Side-chain changes in a minibinder against a bacterial Activator of Hsp90 ATPase homologue 1/2-like C-terminal domain-containing protein

The starting design was a 74-residue minibinder that laid two helices across the target's strands and an adjoining loop. All structures were computed, and effects on binding were judged by modelling rather than measured.

Target sequence: MTLTPLKFEHRIEITAAPDAVLEAFFNPAALEIWWDTVRSVTTPRPLGVYAIEWRTTPFRDELLGTLGGVFYGTVMEFQPGREFFVAEAYWLPPQSNPFGPMALEVSCQVKGPGTSLTVCQSGSDSSDRWERYYGLISSGWKSSLAALKQYLEGEHPHSPPQTKGLSMTGKQQDL

Starting design: MKKTEEEKEEFKEELEERIELILRMIERIPDDTEKREVLEMMLDEFERRVEDEYDPDDESYRKLRKMFEEIKNR

Folding the sequences together gives this model.
Amino acid sequence: MTLTPLKFEHRIEITAAPDAVLEAFFNPAALEIWWDTVRSVTTPRPLGVYAIEWRTTPFRDELLGTLGGVFYGTVMEFQPGREFFVAEAYWLPPQSNPFGPMALEVSCQVKGPGTSLTVCQSGSDSSDRWERYYGLISSGWKSSLAALKQYLEGEHPHSPPQTKGLSMTGKQQDL
Amino acid sequence: MKKTEEEKEEFKEELEERIELILRMIERIPDDTEKREVLEMMLDEFERRVEDEYDPDDESYRKLRKMFEEIKNR
């Protein structure tokens, strides 16, 4: 009788303008640095593509298999410096069945000299695979957002990031 | 690496479902350049898996390879 949450939310404060924070989700060079992406196709407008690919890692989850692969969805809402919303999203893992549908909402609010960023991701199923996926990805968002913060606050073009955050399919779990 | 008959059938079903999903996704993309880039992202890793796990003498493998080539040439 255990119910896996159908959504999770993370909030972080970043000392950067809302426009810069939101742009980092659509800039290929930024995505490569803070989110460790291999390739991306992101179009910041309604009905635009939101597709991100991560490298397959040597980590192998007992239930989900090898991680990495493609997260693909459709931008349903985009407001510069404020928010975007991706729906009809799926994760296409390297070696198992696709996961979805999902939705991803990312929003910014001005907070002092910077931004309060909120990420909300939701799904529609509570199967064993969904339970494992939510456990990994919810933890992964913490690391990914920390990497985004580091990128925007201190890492600019001439320095590599010291810590790579988890991809949406990564395995990094650090407290 | 030899699979049981049940494992082969499950793998084939997985491949077919994944192909159908990819086709639906790319049909929604209006820009041809974006469509091609997304298709390449979705197919590169999957095609590698097919080559590693499928018997090249199997008719289902040849059918899948033909489908990949047709999709890439669109």
């Amino acid at each position: 009788m255990t119910l896996t949450p159908l959504k999770f939310e993370h909030r972080i404060e970043i000392t950067a303008a809302p426009d810069a924070v939101l742009e980092a989700f659509f800039n290929p060079a930024a995505l490569e640095i803070w989110w460790d992406t291999v390739r991306s196709v992101t179009t910041p407008r309604p009905l635009g593509v939101y597709a991100i690919e991560w490298r397959t890692t040597p980590f192998r989850d007992e239930l989900l298999g090898t991680l990495g692969g493609v997260f693909y969805g459709t931008v349903m809402e985009f407001q510069p410096g404020r928010e975007f919303f991706v729906a009809e999203a799926y994760w296409l893992p390297p070696q198992s069945n696709p996961f979805g549908p999902m939705a991803l909402e990312v929003s910014c609010q001005v907070k002092g000299p910077g931004t309060s960023l909120t990420v909300c991701q939701s799904g529609s199923d509570s199967s064993d695979r969904w339970e494992r996926y939510y456990g990994l990805i919810s933890s992964g968002w913490k690391s990914s957002l920390a990497a985004l913060k580091q990128y925007l606050e201190g890492e600019h073009p001439h320095s590599p990031p010291q810590t790579k955050g988890l991809s949406m399919t990564g395995k990094q779990q650090d407290l | 690496m030899k699979k049981t008959e049940e494992e082969k059938e499950e793998f084939k079903e997985e491949l077919e479902e994944r192909i159908e999903l990819i086709l639906r996704m790319i049909e929604r993309i209006p820009d041809d350049t974006e469509k091609r880039e997304v298709l390449e992202m979705m197919l590169d890793e999957f095609e590698r898996r097919v080559e590693d796990e499928y018997d090249p003498d199997d008719e289902s493998y040849r059918k899948l390879r033909k489908m990949f080539e047709e999709i890439k040439n669109r």

The binder's Leu21, Ile22, Met25, Ile29, Val38 and Met42 covered a largely hydrophobic target patch formed by Val41, Val49, Tyr72, Tyr90 and Leu92. Polar side chains reached target Arg39, Thr43 and the loop from Pro93 to Pro98. All mutations were in the binder, and each mutant was compared with the current lead, initially this design.

(1) Arg18Met + Arg49Tyr replaced arginines that hydrogen-bonded to the target backbone, the first at Leu92, Pro93 and Ser96, the second at Gln95. The mutant was expected to be a weaker binder. It could not be placed reliably, perhaps because methionine cannot donate such bonds and tyrosine has a different reach.

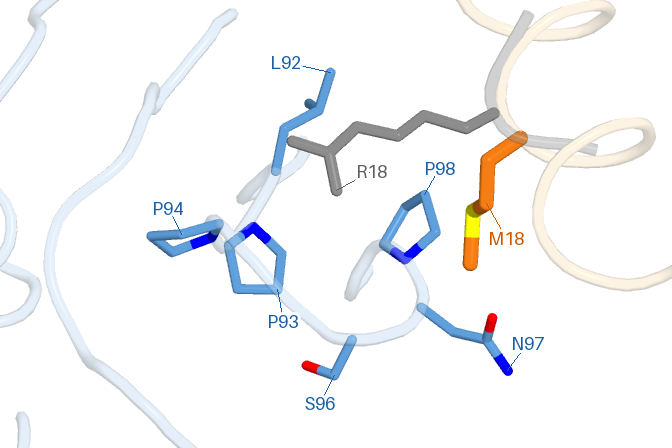
Arg18Met overlaid on the earlier pose near target Leu92 to Pro98, with the old side chain gray, the new one orange and target residues blue. The close-ups each come from a single predicted structure, whose polar contacts are dashed; the discussion ignores those that don't recur across predictions.

(2) In Val38Asp + Glu45Gln, the valine had rested against target Val41 and Tyr72, and the glutamate against target Pro94. The pair was predicted to be severely damaging. No dependable pose emerged; burying a carboxylate among hydrophobic residues was a plausible cause.

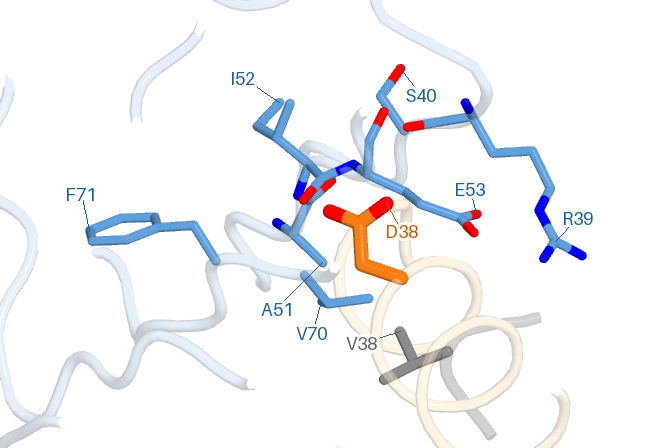
Val38Asp overlaid on the earlier pose near target Arg39, Ala51 and Val70.

(3) Met25Asp + Glu37Asp + Met41Gln + Arg49Asn altered contacts with the target's Tyr72, Tyr90 and Leu92 (position 25), Val41 (37), the strand surface around Ala51 (41) and Gln95 (49). A much weaker binder was expected. Its placement was uncertain, possibly because polar groups had replaced both well-packed methionines.

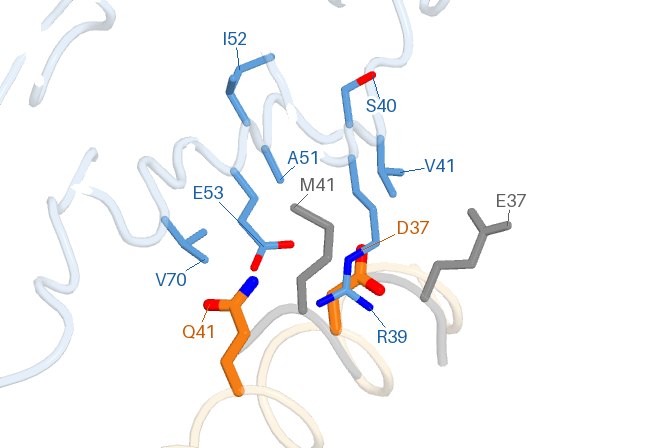
Met41Gln and Glu37Asp overlaid on the earlier pose near target Arg39, Val41 and Ala51.

(4) Ile29Thr + Arg49Gln changed a loop isoleucine lying on target Val49 and Tyr72, and the arginine bonded to target Gln95. The prediction was of heavy damage. The complex was poorly defined, and either lost nonpolar surface or shorter reach could have contributed.

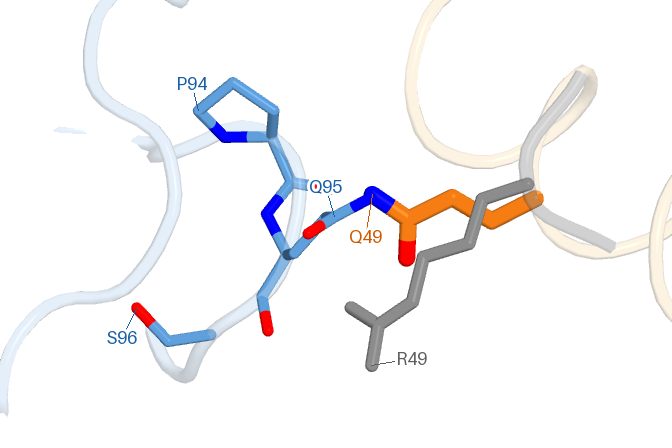
Arg49Gln overlaid on the earlier pose near target Pro94, Gln95 and Ser96.

(5) Ile22Val + Glu34Lys + Asp44Phe + Arg49Lys involved, respectively, packing on target Leu92, a hydrogen bond to target Thr43, a salt bridge with target Arg39 and the bond to target Gln95. This mutant was expected to bind far more weakly. No trustworthy pose was found; phenylalanine could not have kept the salt bridge, although the causes were inseparable.

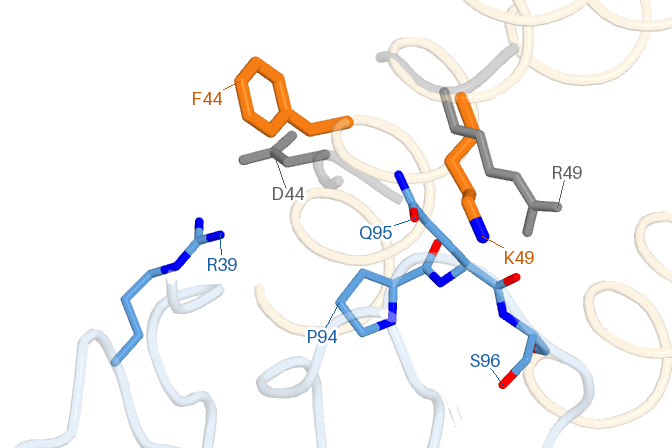
Arg49Lys and Asp44Phe overlaid on the earlier pose near target Arg39 and Gln95.

(6) Glu14Asp + Arg28Tyr replaced a glutamate bonded to the backbone of target Ser96 and an arginine grazing target Glu88. The changes were predicted to be damaging. Asp14 only brushed target Asn97, Tyr28 found no lasting partner, and binder Arg49 lost its backbone bond. Aspartate was probably too short to reach the serine.

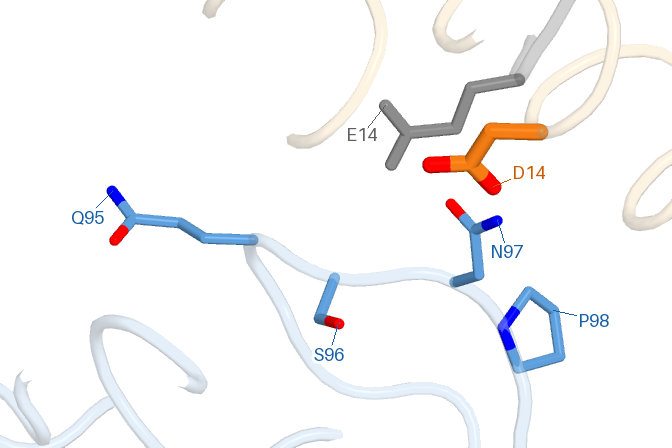
Glu14Asp beside target Gln95 to Pro98.

(7) Met25Val + Ile29Leu + Glu40Tyr + Met41Tyr changed both residues flanking binder position 27 that lay on target Tyr72, a glutamate skimming target Arg39, and the methionine over target Ala51. A far weaker binder was predicted. The pose was unreliable, and a rigid ring may have fitted poorly where flexible Met41 had lain.

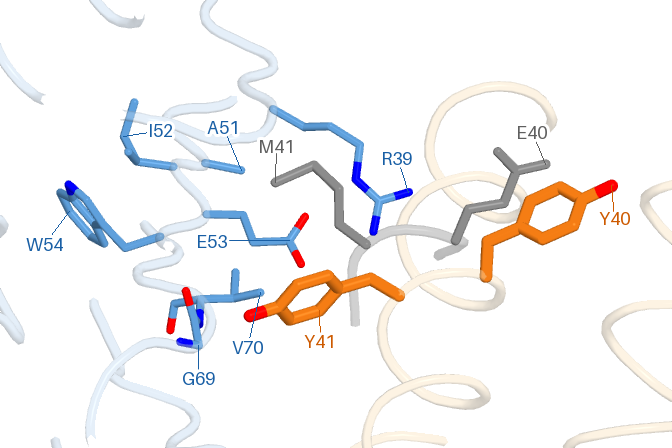
Met41Tyr and Glu40Tyr overlaid on the earlier pose near target Arg39, Ala51 and Glu53.

(8) Arg18Lys + Glu45Phe exchanged the arginine bonded to the target's loop backbone and the glutamate resting on target Pro94. The pair was predicted to be highly advantageous and became the current lead. Phe45 packed against target Glu53, Gly69, Val70 and Leu92, while Lys18 kept only packing on target Pro98. Burial of the ring, with removal of an acid near Glu53, probably outweighed the backbone bonds lost at binder positions 18, 25 and 49, though neither mutation was tested alone.

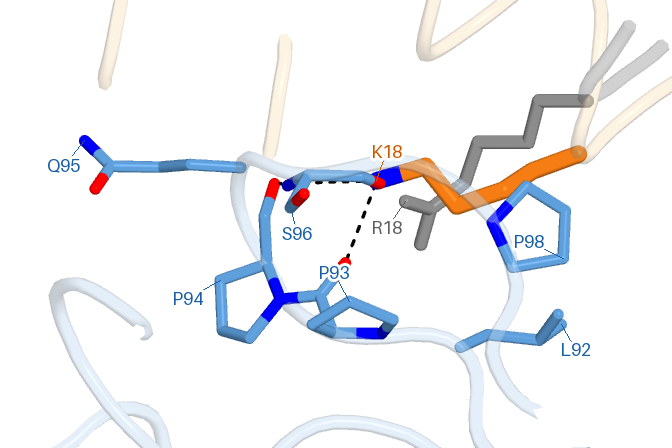
Arg18Lys beside target Leu92 to Ser96 and Pro98.

(9) Met25Ile + Met41Val replaced methionines lying on target Tyr72, Glu88 and Tyr90, and across the target strands from Arg39 to Val70, respectively. Binding was expected to be much weaker. The model gave no secure placement; valine was perhaps too short to cover the broad Met41 site.

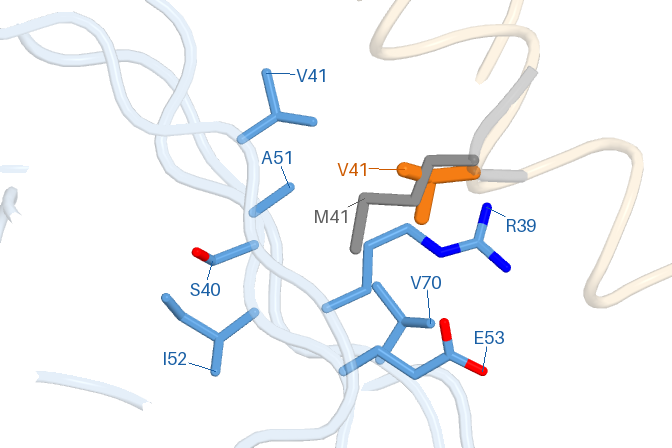
Met41Val near target Arg39, Ala51, Glu53 and Val70.

(10) In Glu14Gly + Leu21Arg + Arg28Glu + Glu37Leu, the original residues had, in order, grazed target Asn97, packed on target Tyr90, made no stable contact and rested on target Val41. The set was predicted to be tolerated, with about no change, and was not retained. Arg21 kept the Tyr90 contact and formed a salt bridge with target Glu88, while Leu37 stayed on Val41. Such gains may have offset binder Ile22 leaving target Leu92.

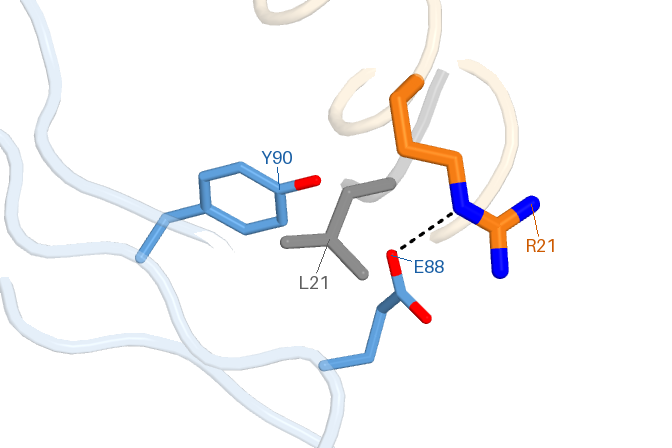
Leu21Arg beside target Glu88 and Tyr90, with the old binder overlaid on the new pose.

(11) Lys18Ile + Ile26Val + Glu37Gln + Glu40Gln altered residues packed on target Pro98 (position 18) and Val41 (37), or just reaching target Tyr72 (26) and Arg39 (40). The mutations were predicted to be very damaging. Ile18 added target Tyr90 and the other three kept their partners, although binder Glu34 left target Val49. These contacts hardly explained so large an effect.

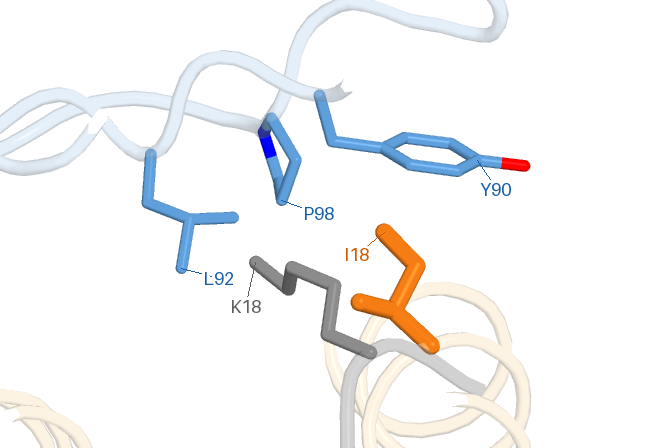
Lys18Ile beside target Tyr90, Leu92 and Pro98, with the old binder overlaid on the new pose.

(12) Lys3Arg + Glu37Asp changed a lysine with no regular partner and the glutamate on target Val41. The expectation was a weaker binder. Arg3 brushed target Gln95 and Asp37 still met Val41, so contacts offered little explanation; aspartate's lower helix propensity might have mattered.

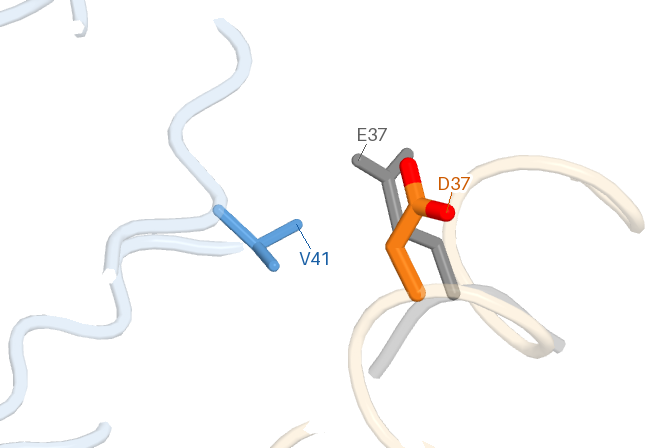
Glu37Asp beside target Val41.

(13) Glu17Ile + Pro30Asn replaced two residues without persistent target contacts. Modelling indicated that the pair was damaging. Ile17 reached target Pro98 and Asn30 stayed clear, but binder Met25 and Val38 left target Tyr90 and Tyr72, respectively. Packing on these aromatic rings may have been worth more than the new contact.

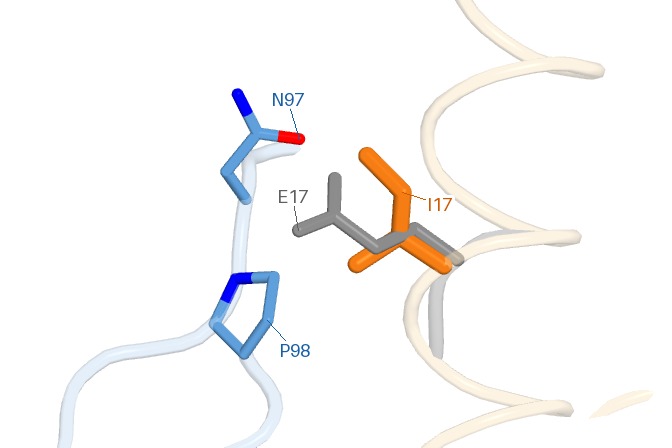
Glu17Ile beside target Asn97 and Pro98.

(14) In Glu14Gln + Met25Ile + Glu34Asp + Arg48Glu, Glu14 had grazed target Asn97, Met25 had covered target Tyr72, Glu88 and Tyr90, Glu34 had engaged target Thr43 and Val49, and Arg48 had been free. The mutant was expected to be a stronger binder and became the current lead. Gln14 packed on target Ser96, Ile25 kept Tyr72, Asp34 kept both partners and Glu48 remained free. Binder Phe45 and Arg49 gained target Thr56, which may have helped. Accommodation of Ile25 here implicated Met41Val in mutant 9.

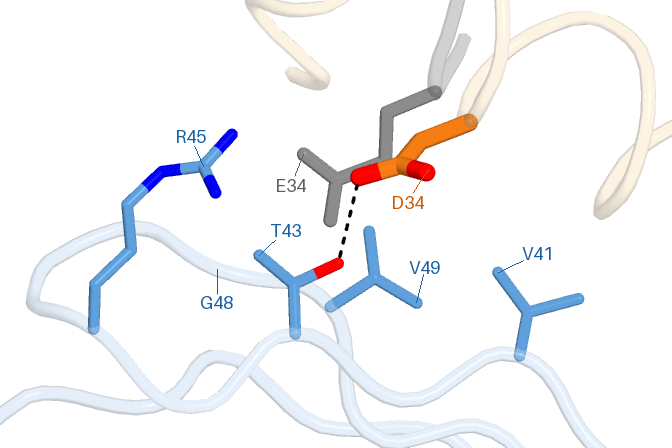
Glu34Asp near target Thr43, Arg45 and Val49.

(15) Glu17Ala + Thr33Glu + Arg49Asn + Glu51Pro altered a glutamate now hydrogen-bonded to target Asn97, the arginine on target Thr56 and Pro94, and two noncontacting residues. The predicted damage was large. Asn49 bonded to Thr56, but Ala17 kept only target Pro98, binder Asp44 lost its salt bridge and binder Phe45 left Thr56. Proline may also have distorted the second helix.

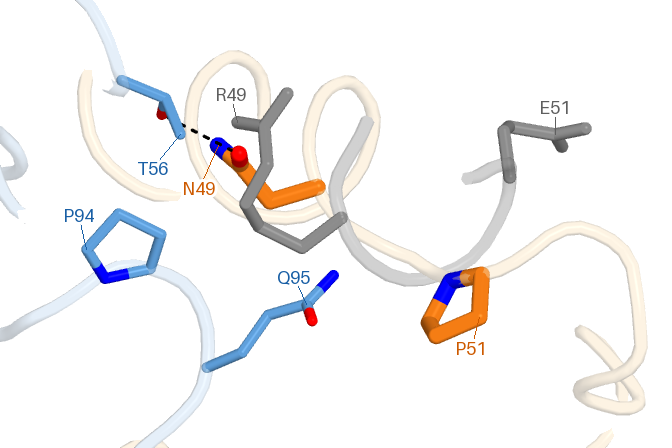
Arg49Asn and Glu51Pro near target Thr56, Pro94 and Gln95.

(16) Glu10Val + Asp55Leu replaced two acids with no sustained target contact. A considerably weaker binder was expected. Neither new residue engaged the target, yet the pose shifted, separating binder Gln14 from target Ser96 and breaking the bond from binder Glu17 to target Asn97. The effect was presumably indirect, perhaps through the binder's own conformation.

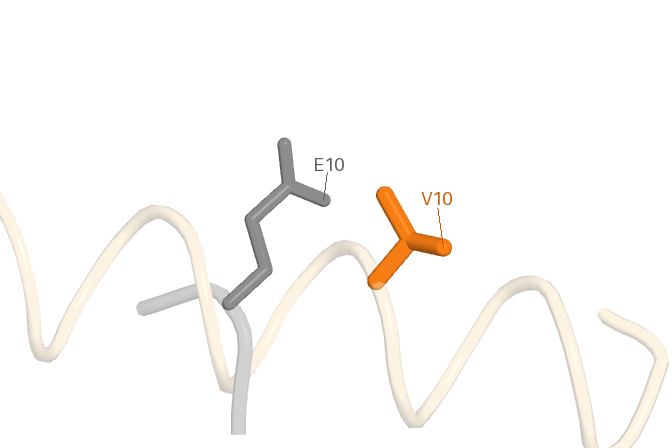
Glu10Val, with the old binder overlaid on the new pose and no target residue near enough to be drawn.

(17) Arg24Lys + Arg49Asn changed a noncontacting arginine and the one lying on target Thr56 and Pro94. The pair was predicted to be strongly damaging. Lys24 stayed free and Asn49 bonded to Thr56, but binder Phe45 again left that threonine, and binder Glu48 approached the like-charged target Glu53. The long, positive Arg49 may have supported packing while offsetting nearby acids.

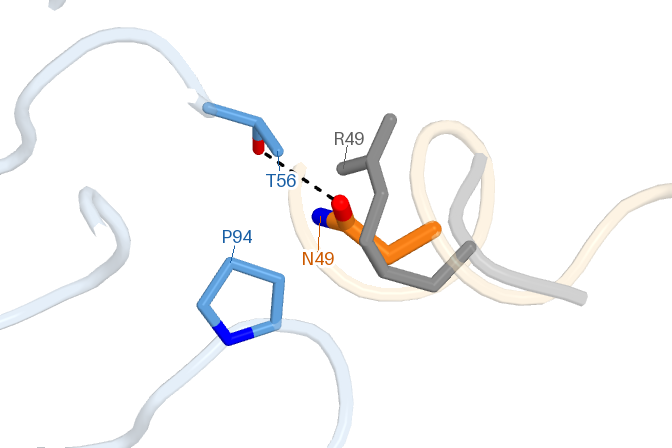
Arg49Asn beside target Thr56 and Pro94.

The best design was mutant 14, carrying Glu14Gln + Arg18Lys + Met25Ile + Glu34Asp + Glu45Phe + Arg48Glu. It was expected to be a much stronger binder than the starting design, and its interface was modelled with confidence.

Final design: MKKTEEEKEEFKEQLEEKIELILRIIERIPDDTDKREVLEMMLDFFEERVEDEYDPDDESYRKLRKMFEEIKNR

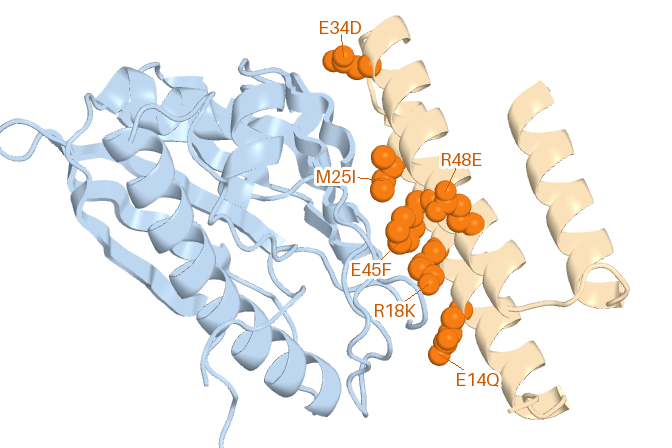
The final complex, with the target pale blue, the binder pale orange and side chains differing from the start as orange spheres.

The predictions favored a hydrophobic centre, with binder Leu21, Ile22, Ile25, Ile29, Val38, Met42 and Phe46 covering target Val41, Val49, Tyr72, Tyr90 and Leu92. Beside it, they favored a long, flexible methionine at binder position 41 and an aromatic ring at 45, over target Gly69 and Val70.

At the rim, the preferred binder had acids at 34 and 44 for target Thr43 and Arg39, and Gln14, Glu17 and Lys18 along the target loop, where the lysine made backbone hydrogen bonds in the final model. Arg49 appeared worth keeping, since every mutant that replaced it fared worse. The predictions argued against polar residues in the centre, replacement of Met41, proline in the second helix and the assumption that noncontacting acids could freely become hydrophobic. Because mutations always came in groups, these individual preferences remained inferences.